The binder covers a largely hydrophobic surface on (+)-neomenthol dehydrogenase from fabids, formed by short strands, the helices on either side and the loops between them. The sequence used may be only one domain of the enzyme.

Target: MHRWGSKETVVVVTGGNRGIGFEICRQLAGHGVTVVLTSRDESVGVESAKVLQEGGLMEVACHQLDILDPSSINQFADWLKENYGGLDILVSF

Starting nanobody: QVQLVETGGGLVQAGGSLRLSCAASGNTSGIKGMGWYRQAPGKQRELVAAIILKTIPLYADSVQGRFTISRDNAKNAVYLQMNSLTPEDTAVYFCNAQRRKRGEALGIDEYWGQGTQVTVSS

Here is the predicted structure of the unmutated complex.
């Protein structure tokens, strides 16, 4: 229902599978925003998101993203638009 | 367009403190994230601290507990209180702001200040 928060805030984190990116995903997920954890390796990203989801942070989604690969970027952008309507904040390392 | 102006940098002895300020001007509506990055000589620019959605602070591990980010909503300004400084904190500090850009692939307008030098002597 649109009037309950007319648009969810969507934060995309690059390199969210490890290090500071992973910790930022954890910090953000508990604040009522949608977090899209991205990584160059799809399987690693899925595993990282699962750890957070099993910890109760169900607002974490994941998707493959290689910022050096135009095809990856376009696929991610299309997916993001279709599933969330875009992003509000990009955290990049 | 958005302009970001940093102030408060300078030279300080190890163990000392500095407070950085960043004021945003121009069309600031829709800015949802502001923060600080730094770049030391020979290194890549790295995130230091950010405030997301005007209320959620984020910090790099290397500054957690020593630095505090805050904001003044009325002035569209953010501040970085830097305590217990060490020579490893020496860098140019850049203010950053982000706004959603509808109709683009990743949909973000990003703005940077010109930077302010922080030098911590031993």
């Amino acid at each position: 229902m649109h009037r309950w928060g007319s648009k969810e805030t969507v934060v995309v984190v690059t390199g969210g599978n490890r290090g500071i990116g992973f910790e930022i995903c954890r910090q953000l997920a508990g604040h009522g925003v949608t977090v899209v954890l991205t990584s160059r390796d799809e399987s690693v990203g899925v595993e990282s998101a699962k750890v957070l989801q099993e910890g109760g942070l169900m607002e974490v989604a994941c998707h493959q993203l290689d910022i050096l690969d135009p095809s990856s970027i376009n696929q991610f952008a299309d997916w993001l638009k279709e599933n969330y309507g875009g992003l509000d904040i990009l955290v990049s390392f | 367009q958005v302009q970001l102006v940093e102030t408060g940098g300078g030279l300080v002895q190890a163990g000392g403190s500095l407070r950085l300020s960043c004021a945003a001007s121009g069309n600031t509506s829709g800015i949802k994230g502001m923060g600080w990055y730094r770049q030391a000589p020979g290194k890549q620019r790295e995130l230091v601290a950010a405030i997301i959605l005007k209320t959620i602070p984020l910090y790099a591990d290397s500054v957690q507990g020593r630095f505090t980010i805050s904001r003044d909503n009325a002035k569209n300004a953010v501040y970085l209180q830097m305590n217990s400084l060490t020579p490893e904190d020496t860098a140019v500090y850049f203010c950053n702001a982000q706004r959603r850009k509808r109709g683009e692939a990743l949909g973000i307008d990003e703005y940077w200040g010109q930077g302010t030098q922080v030098t911590v002597s031993s």

All structures and changes in binding described here come from computation, and none has been measured. Nanobody residues are numbered sequentially, not by an antibody scheme. Each step mutates the best binder so far, called the template.

## Step 1: Gly33

Gly33 in the binder's CDR1 is changed to Phe, and the predicted outcome is improved binding. The starting design has no reliable placement on the target, whereas the new ring rests on target Ile89. It probably supplies a hydrophobic foothold that glycine cannot. Phe33 enters the template.

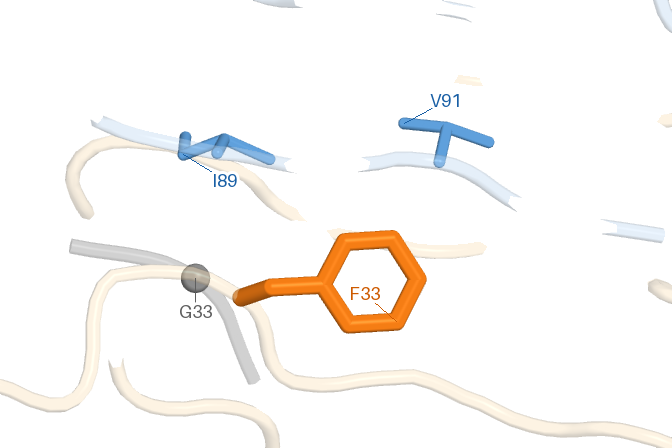
Gly33 to Phe beside target Ile89 and Val91, with the old side chain gray, the new one orange and target residues blue. Dashes in these pictures mark polar contacts in a single prediction; a bond that most other predictions lack is treated as absent in the text.

## Step 2: Gln98

As a variant of the template, Gln98 to Phe in CDR3 is a weaker predicted binder. Either side chain only grazes target Leu90, so the larger ring finds little to bury against. Binder Phe33 gains target Val91, and the contacts leave the decline unexplained. Gln98 stays.

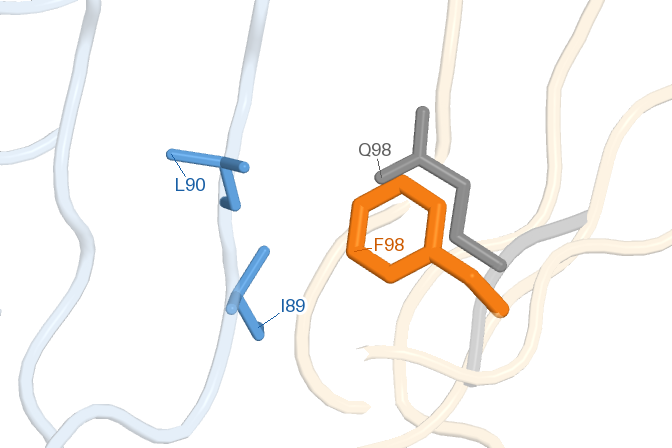
Gln98 to Phe, with target Ile89 and Leu90.

## Step 3: Ile52 and Leu58

The variant with Ile52 to Phe and Leu58 to Ile, both in CDR2, is set against the template, and its modelled binding is superior. Phe52 keeps target Leu28 and Ile89 and also reaches Val11, Ile24 and Val91. Ile58 adds target Gln27 to its Ile24 and Leu28 contacts, and binder Arg100 forms a salt bridge with target Asp88. Broader hydrophobic coverage may outweigh a few losses elsewhere. Both mutations are kept, with no way to divide the credit.

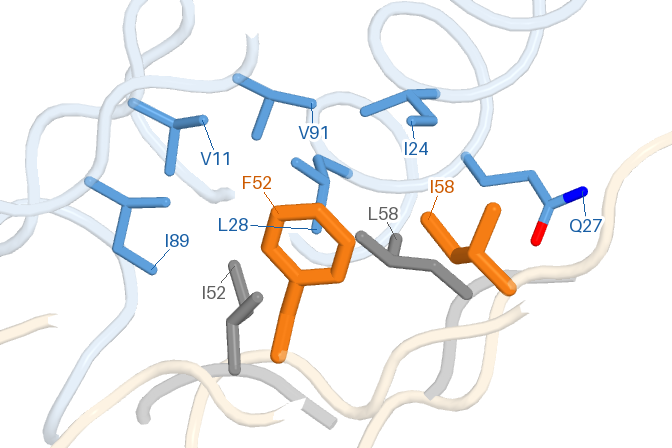
Ile52 to Phe and Leu58 to Ile, with target Val11, Ile24, Gln27, Leu28, Ile89 and Val91.

## Step 4: Leu53 and Leu106

With Leu53 to Asp in CDR2 and Leu106 to Phe in CDR3, the binder is predicted to hold the target less firmly. Asp53 hydrogen bonds to target Thr9 but gives up Val33. Phe106 keeps target Phe76 and trades Ala77 for Ile73 and Leu87. Binder Leu47 and Ile108 lose target Ile20 and Ile89, respectively, which may offset the gains. The template is unchanged.

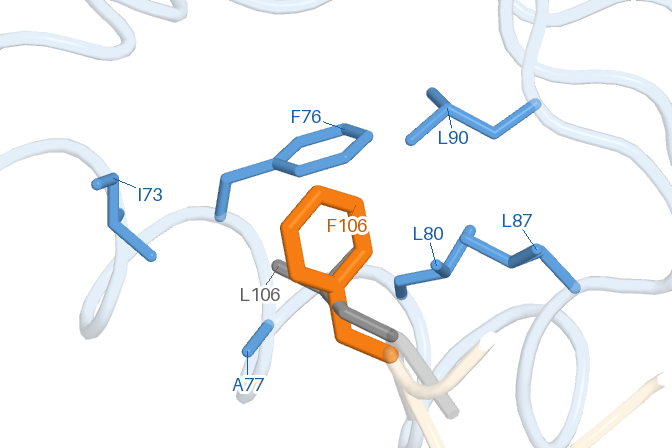
Leu106 to Phe, with target Ile73, Phe76, Ala77, Leu80, Leu87 and Leu90.

## Step 5: Pro57 and Ile108

Pro57 is changed to Thr in CDR2 and Ile108 to Val in CDR3, and predicted binding declines. Position 57 only brushes target Gln27 either way, while Val108 meets target Leu90 in place of Leu87 and Ile89. The cost could lie in that shift or in losing proline's restraint on the loop. The pair is dropped.

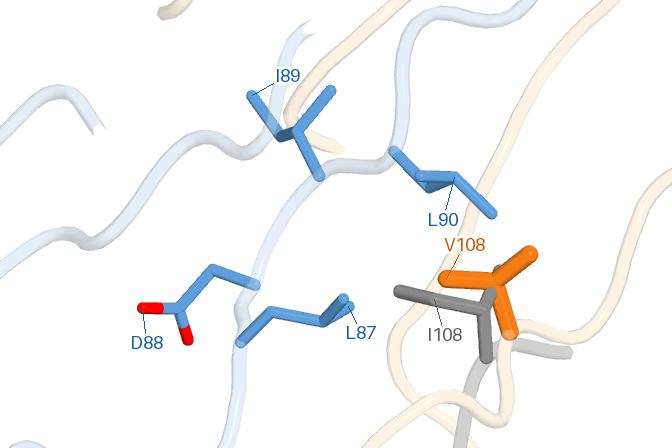
Ile108 to Val, with target Leu87, Asp88, Ile89 and Leu90.

## Step 6: Arg100 and Ile108

Arg100 to Lys with Ile108 to Trp, both in CDR3, gives a much weaker predicted binder. Arg100 lies along the target loop from Gly85 to Asp88, with a hydrogen bond to the Gly85 backbone and a salt bridge to Asp88. Lysine keeps the charge but touches only Leu87. Trp108 leaves target Leu87 and Ile89 for Leu90 and Ser92, perhaps because it is too bulky. Neither is kept.

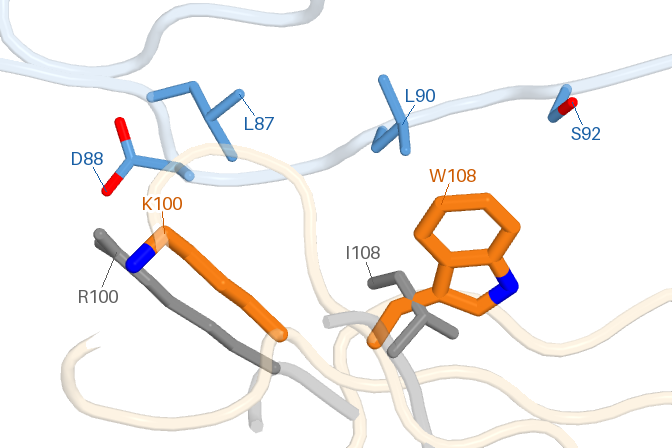
Arg100 to Lys and Ile108 to Trp, with the old binder laid onto the new pose beside target Leu87, Asp88, Leu90 and Ser92.

## Step 7: Phe52 and Leu53

Set against the template, the variant with Phe52 to Val and Leu53 to Asp in CDR2 has superior computed binding. Val52 retains only target Leu28 and Ile89, and Asp53 again hydrogen bonds to target Thr9. Binder Lys32 reaches target Asp88, binder Asp61 meets target Glu23, and binder Tyr59 gains a backbone hydrogen bond to target Gln27. The smaller residue at 52 may let the loop settle differently. Both mutations join the template.

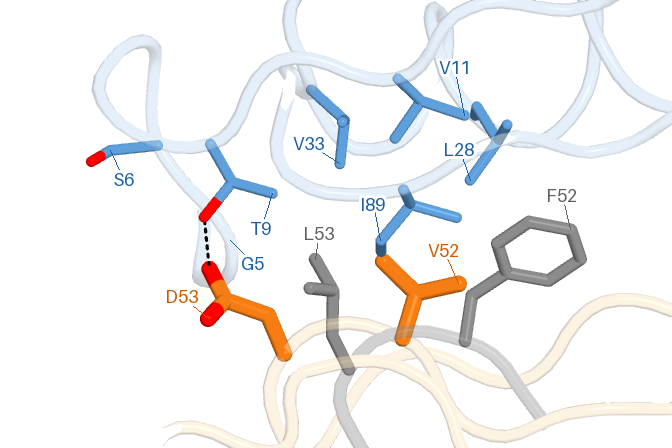
Phe52 to Val and Leu53 to Asp, with target Gly5, Ser6, Thr9, Val11, Leu28, Val33 and Ile89.

## Step 8: Ile58 and Ala105

With Ile58 to Leu in CDR2 and Ala105 to Arg in CDR3, the predicted hold is looser. Leu58 keeps target Ile24 and Leu28 and adds Gln27. Arg105 gains a hydrogen bond to target Asn74 and a salt bridge to Asp78, but loses alanine's contact with Lys81 and its main-chain hydrogen bond with Leu87. The new polar links may not repay those losses. The template stands.

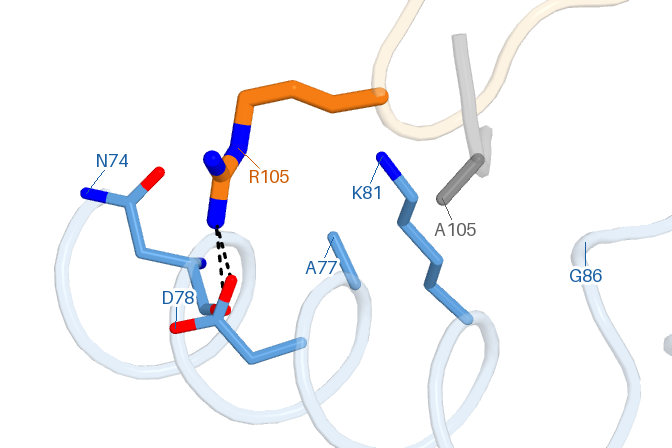
Ala105 to Arg, with target Asn74, Ala77, Asp78, Lys81 and Gly86.

## Step 9: Ile58 and Arg100

Ile58 becomes Lys and Arg100 becomes Gly, and the outcome is a large predicted decline. The binder can no longer be placed reliably. Lysine would bring a charge to hydrophobic target Ile24 and Leu28, and glycine has no side chain to lay along target Gly85 to Asp88. Either could be responsible, and both are discarded.

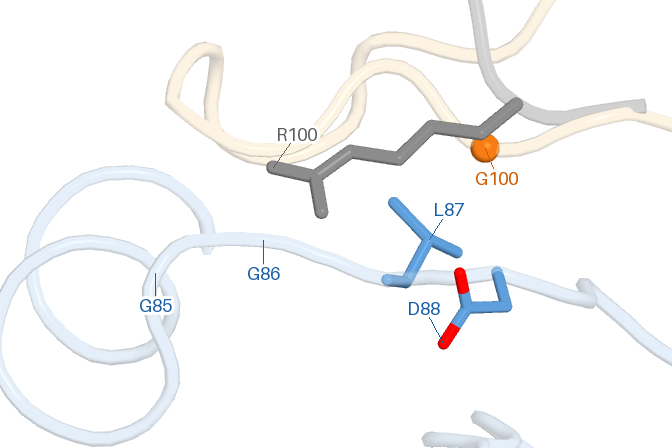
Arg100 to Gly, with target Gly85, Gly86, Leu87 and Asp88.

## Step 10: Ser29, Asp53, Lys54 and Ile58

Ser29 to Phe in CDR1, with Asp53 to Leu, Lys54 to Gly and Ile58 to Leu in CDR2, makes a far weaker predicted binder. Positions 29 and 54 have no lasting target contact before or after. Leu53 gains target Ile89 but cannot hydrogen bond to Thr9, and Leu58 adds target Gln27. Binder Lys32 and Ile108 both leave target Asp88, and Ile108 also leaves Ile89. No single cause is isolated, and the set is dropped.

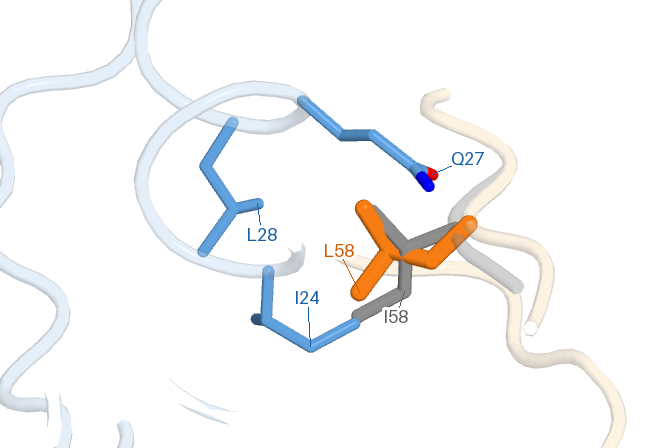
Ile58 to Leu, with target Ile24, Gln27 and Leu28.

## Step 11: Phe33

The Phe33 to Tyr variant is about indistinguishable from the template in modelled binding. Its ring still rests on target Ile89 and also touches Val91, so the hydroxyl seems tolerated without adding much. Phe33 stays.

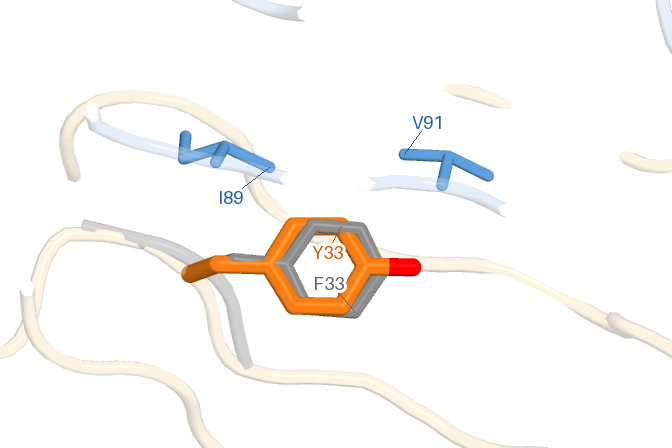
Phe33 to Tyr, with target Ile89 and Val91.

## Step 12: Val52 and Asp109

With Val52 to Ile and Asp109 to Glu, the binder is expected to hold the target about as firmly. Ile52 keeps target Ile89 but loses Leu28, and CDR3 position 109 makes no stable contact with either acid. Both swaps are conservative, and neither is adopted.

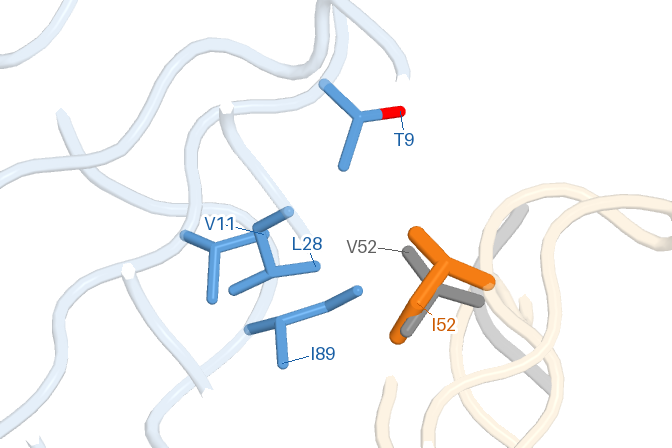
Val52 to Ile, with target Thr9, Val11, Leu28 and Ile89.

## Step 13: Ile56, Tyr59, Leu106 and Ile108

Ile56 to Leu and Tyr59 to Lys in CDR2 are combined with Leu106 to Phe and Ile108 to Val in CDR3, and predicted binding improves. Leu106 touches target Phe76 and Ala77, whereas Phe106 also reaches Leu65, Ile73, Leu80 and Leu90, a hydrophobic pocket suited to a ring. Val108 lies on target Leu87, Ile89 and Leu90, giving up Asp88.

Leu56 adds target Trp4 to His31, and Lys59 preserves the backbone hydrogen bond to target Gln27. Binder Pro57 gains a backbone bond to target His31, while binder Ala105 loses its bond with target Leu87. All four mutations are carried forward. Phe106 and Val108 appeared in weaker variants in steps 4 and 5, so the accompanying residues appear to matter.

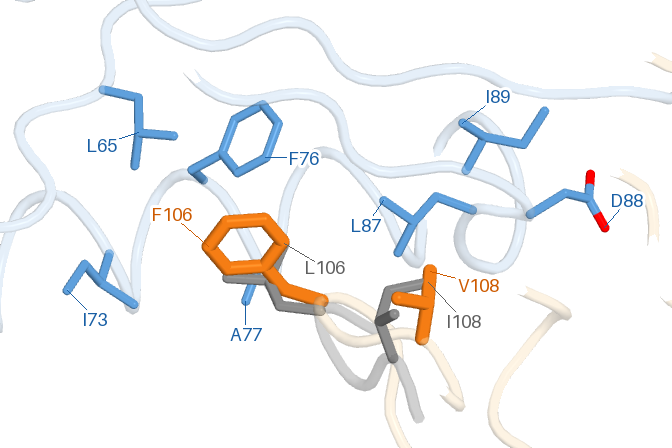
Leu106 to Phe and Ile108 to Val, with target Leu65, Ile73, Phe76, Ala77, Leu87, Asp88 and Ile89.

## Step 14: Ala105 and Phe106

Ala105 to Val with Phe106 to Asn yields a much weaker predicted binder. Val105 keeps target Lys81 and restores the main-chain bond with Leu87, but Asn106 touches only Ala77 of the target pocket. A small polar amide is probably a poor substitute for the buried ring. The template is retained.

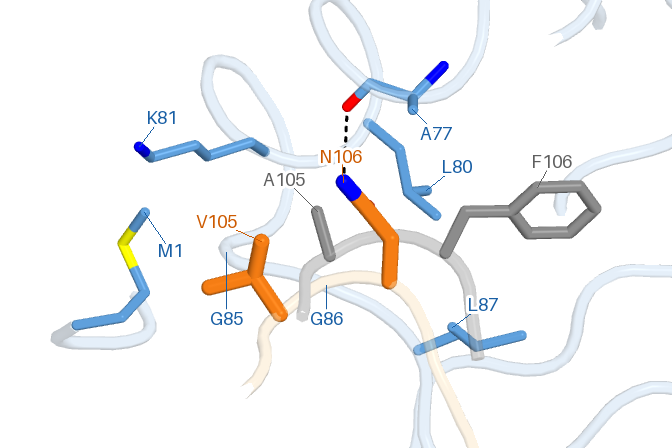
Phe106 to Asn and Ala105 to Val, with target Ala77, Leu80, Lys81 and Leu87.

## Step 15: Gln98, Ala105, Phe106 and Val108

The CDR3 variant with Gln98 to His, Ala105 to Leu, Phe106 to Leu and Val108 to Gln is far inferior in computed binding. His98 lacks the hydrogen bond that Gln98 now makes to the target Leu90 backbone. Leu105 moves from target Lys81 to Ala77 and Leu87, Leu106 loses target Phe76, Ala77 and Leu80, and Gln108 retains only target Leu90. The whole binder shifts, and its Lys32 leaves target Thr9 and Asp88. None of the four is kept.

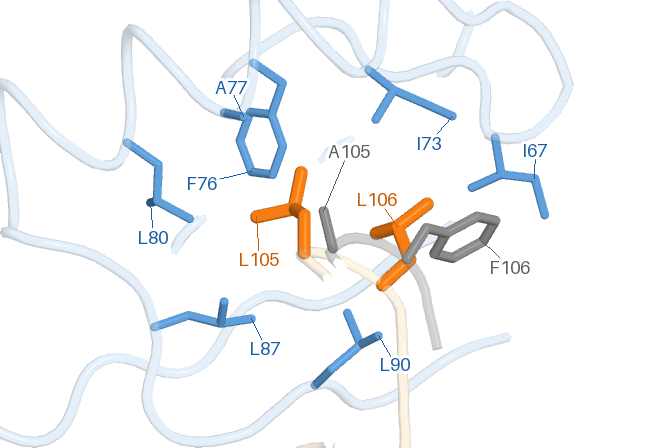
Phe106 to Leu and Ala105 to Leu, with the old binder laid onto the new pose beside target Ile73, Phe76, Ala77, Leu80, Leu87 and Leu90.

## Step 16: Phe106

With Phe106 to Leu alone, the binder is predicted to grip less firmly. Leucine keeps target Phe76 and Ala77 but misses Leu65, Ile73, Leu80 and Leu90. This isolates the contribution of Phe106 in this template, and suggests that the pocket needs reach as well as hydrophobicity. Phe106 stays.

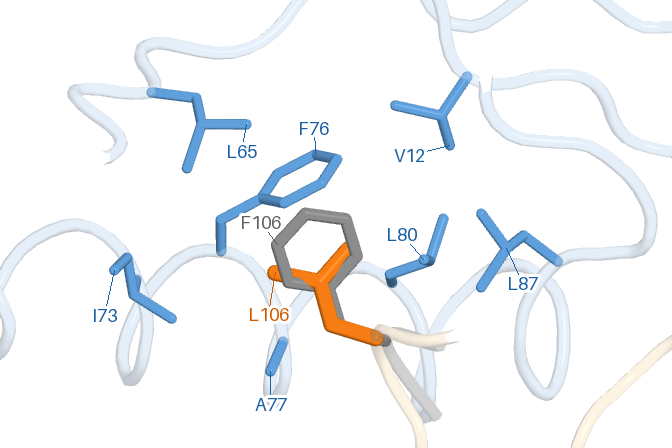
Phe106 to Leu, with target Val12, Leu65, Ile73, Phe76, Ala77, Leu80 and Leu87.

## Step 17: Phe33

Phe33 is changed to Ile, and the predicted result is a decline. Isoleucine still touches target Ile89, but binder Lys32 loses its salt bridge to target Asp88, and binder Arg100 loses packing against target Leu87 and Asp88. Since tyrosine is tolerated, a flat ring here may help position those neighbors. Phe33 remains.

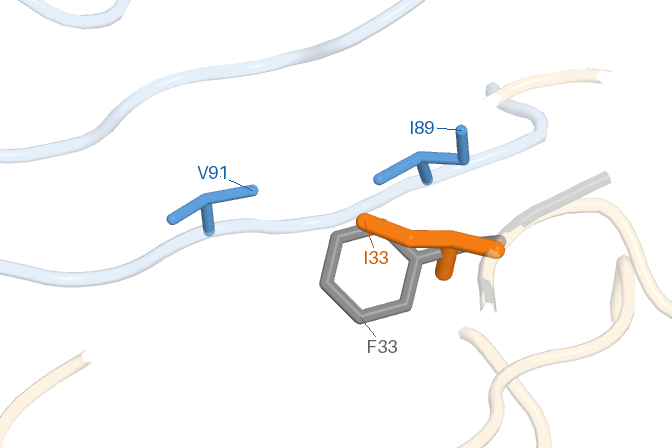
Phe33 to Ile, with target Ile89 and Val91.

## Step 18: Val108

Val108 to Leu makes a far weaker predicted binder. Leucine keeps target Leu87, Ile89 and Leu90 and adds Asp88. Elsewhere, binder Lys32 and Pro57 lose their hydrogen bonds to target Thr9 and His31, and binder Arg100 leaves target Leu87. The longer side chain may nudge the binder out of position. Val108 stays.

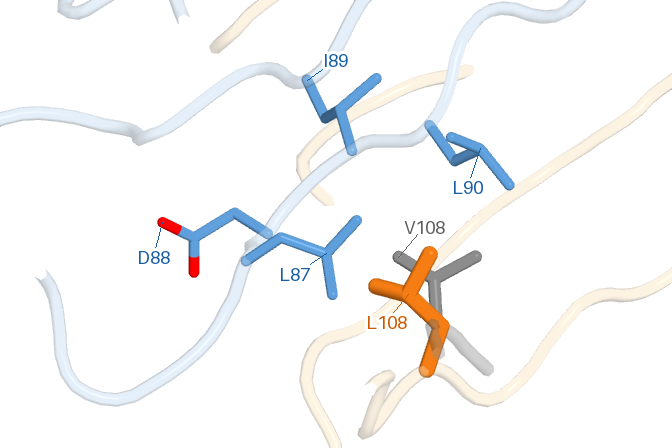
Val108 to Leu, with target Leu87, Asp88, Ile89 and Leu90.

## Step 19: Asp53 and Arg99

Set against the template, Asp53 to Leu with Arg99 to Ser in CDR3 shows far inferior modelled binding. Leu53 still touches target Thr9 but cannot make aspartate's hydrogen bonds to it and to the Ser6 backbone. Binder Lys32 also loses target Thr9, and binder Val52 loses target Ile89. Position 99 only skims target Asp88 either way, so the lost polar network is the likelier cause, though it is not isolated. Both mutations are dropped.

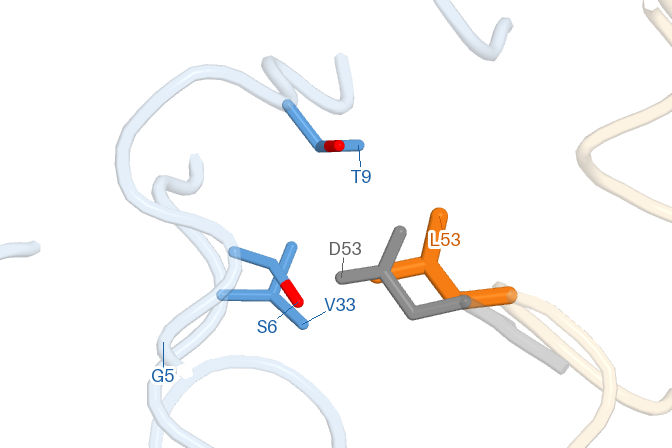
Asp53 to Leu, with target Gly5, Ser6, Thr9 and Val33.

## The resulting design

The best design is the template from step 13, with a confidently modelled interface and far better predicted binding than the start. It carries Phe33, Val52, Asp53, Leu56, Ile58, Lys59, Phe106 and Val108.

Final sequence: QVQLVETGGGLVQAGGSLRLSCAASGNTSGIKFMGWYRQAPGKQRELVAAIVDKTLPIKADSVQGRFTISRDNAKNAVYLQMNSLTPEDTAVYFCNAQRRKRGEAFGVDEYWGQGTQVTVSS

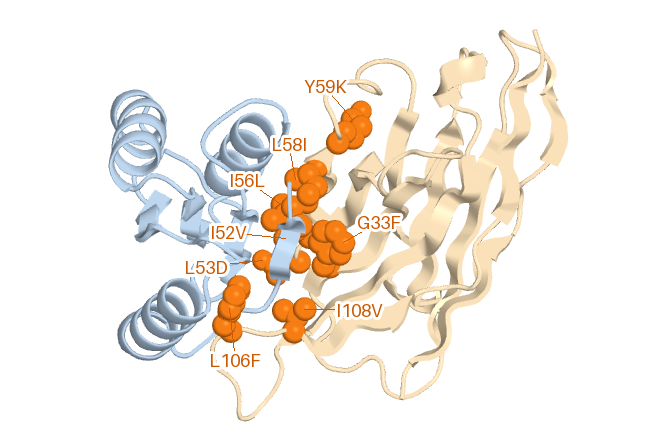
The whole final complex, with the target pale blue, the binder pale orange and side chains that differ from the start as orange spheres.

## What the target wants

The predictions favor a hydrophobic center on the target strand around Ile89 and Leu90. Single mutations support an aromatic ring at binder position 33, a compact valine at 108, and phenylalanine at 106 for the pocket lined by target Leu65, Ile73, Phe76, Ala77, Leu80 and Leu90. Aliphatic residues at binder 52, 56 and 58 cover target Ile89, His31 and the Ile24 to Leu28 helix face, respectively.

Around this center, the favored design places polar groups, although the evidence comes mostly from combined mutations. Binder Asp53 and Lys32 hydrogen bond to target Thr9, binder Lys32 and Arg100 pair with target Asp88, and binder Gln98 bonds to the target Leu90 backbone.

The predictions argue against a smaller residue at 106, isoleucine at 33 and leucine at 108. Less directly, they disfavor replacing Arg100 or Asp53, enlarging Ala105, or putting a charge at 58. Added contacts at a mutated position are a poor guide when established bonds elsewhere are lost.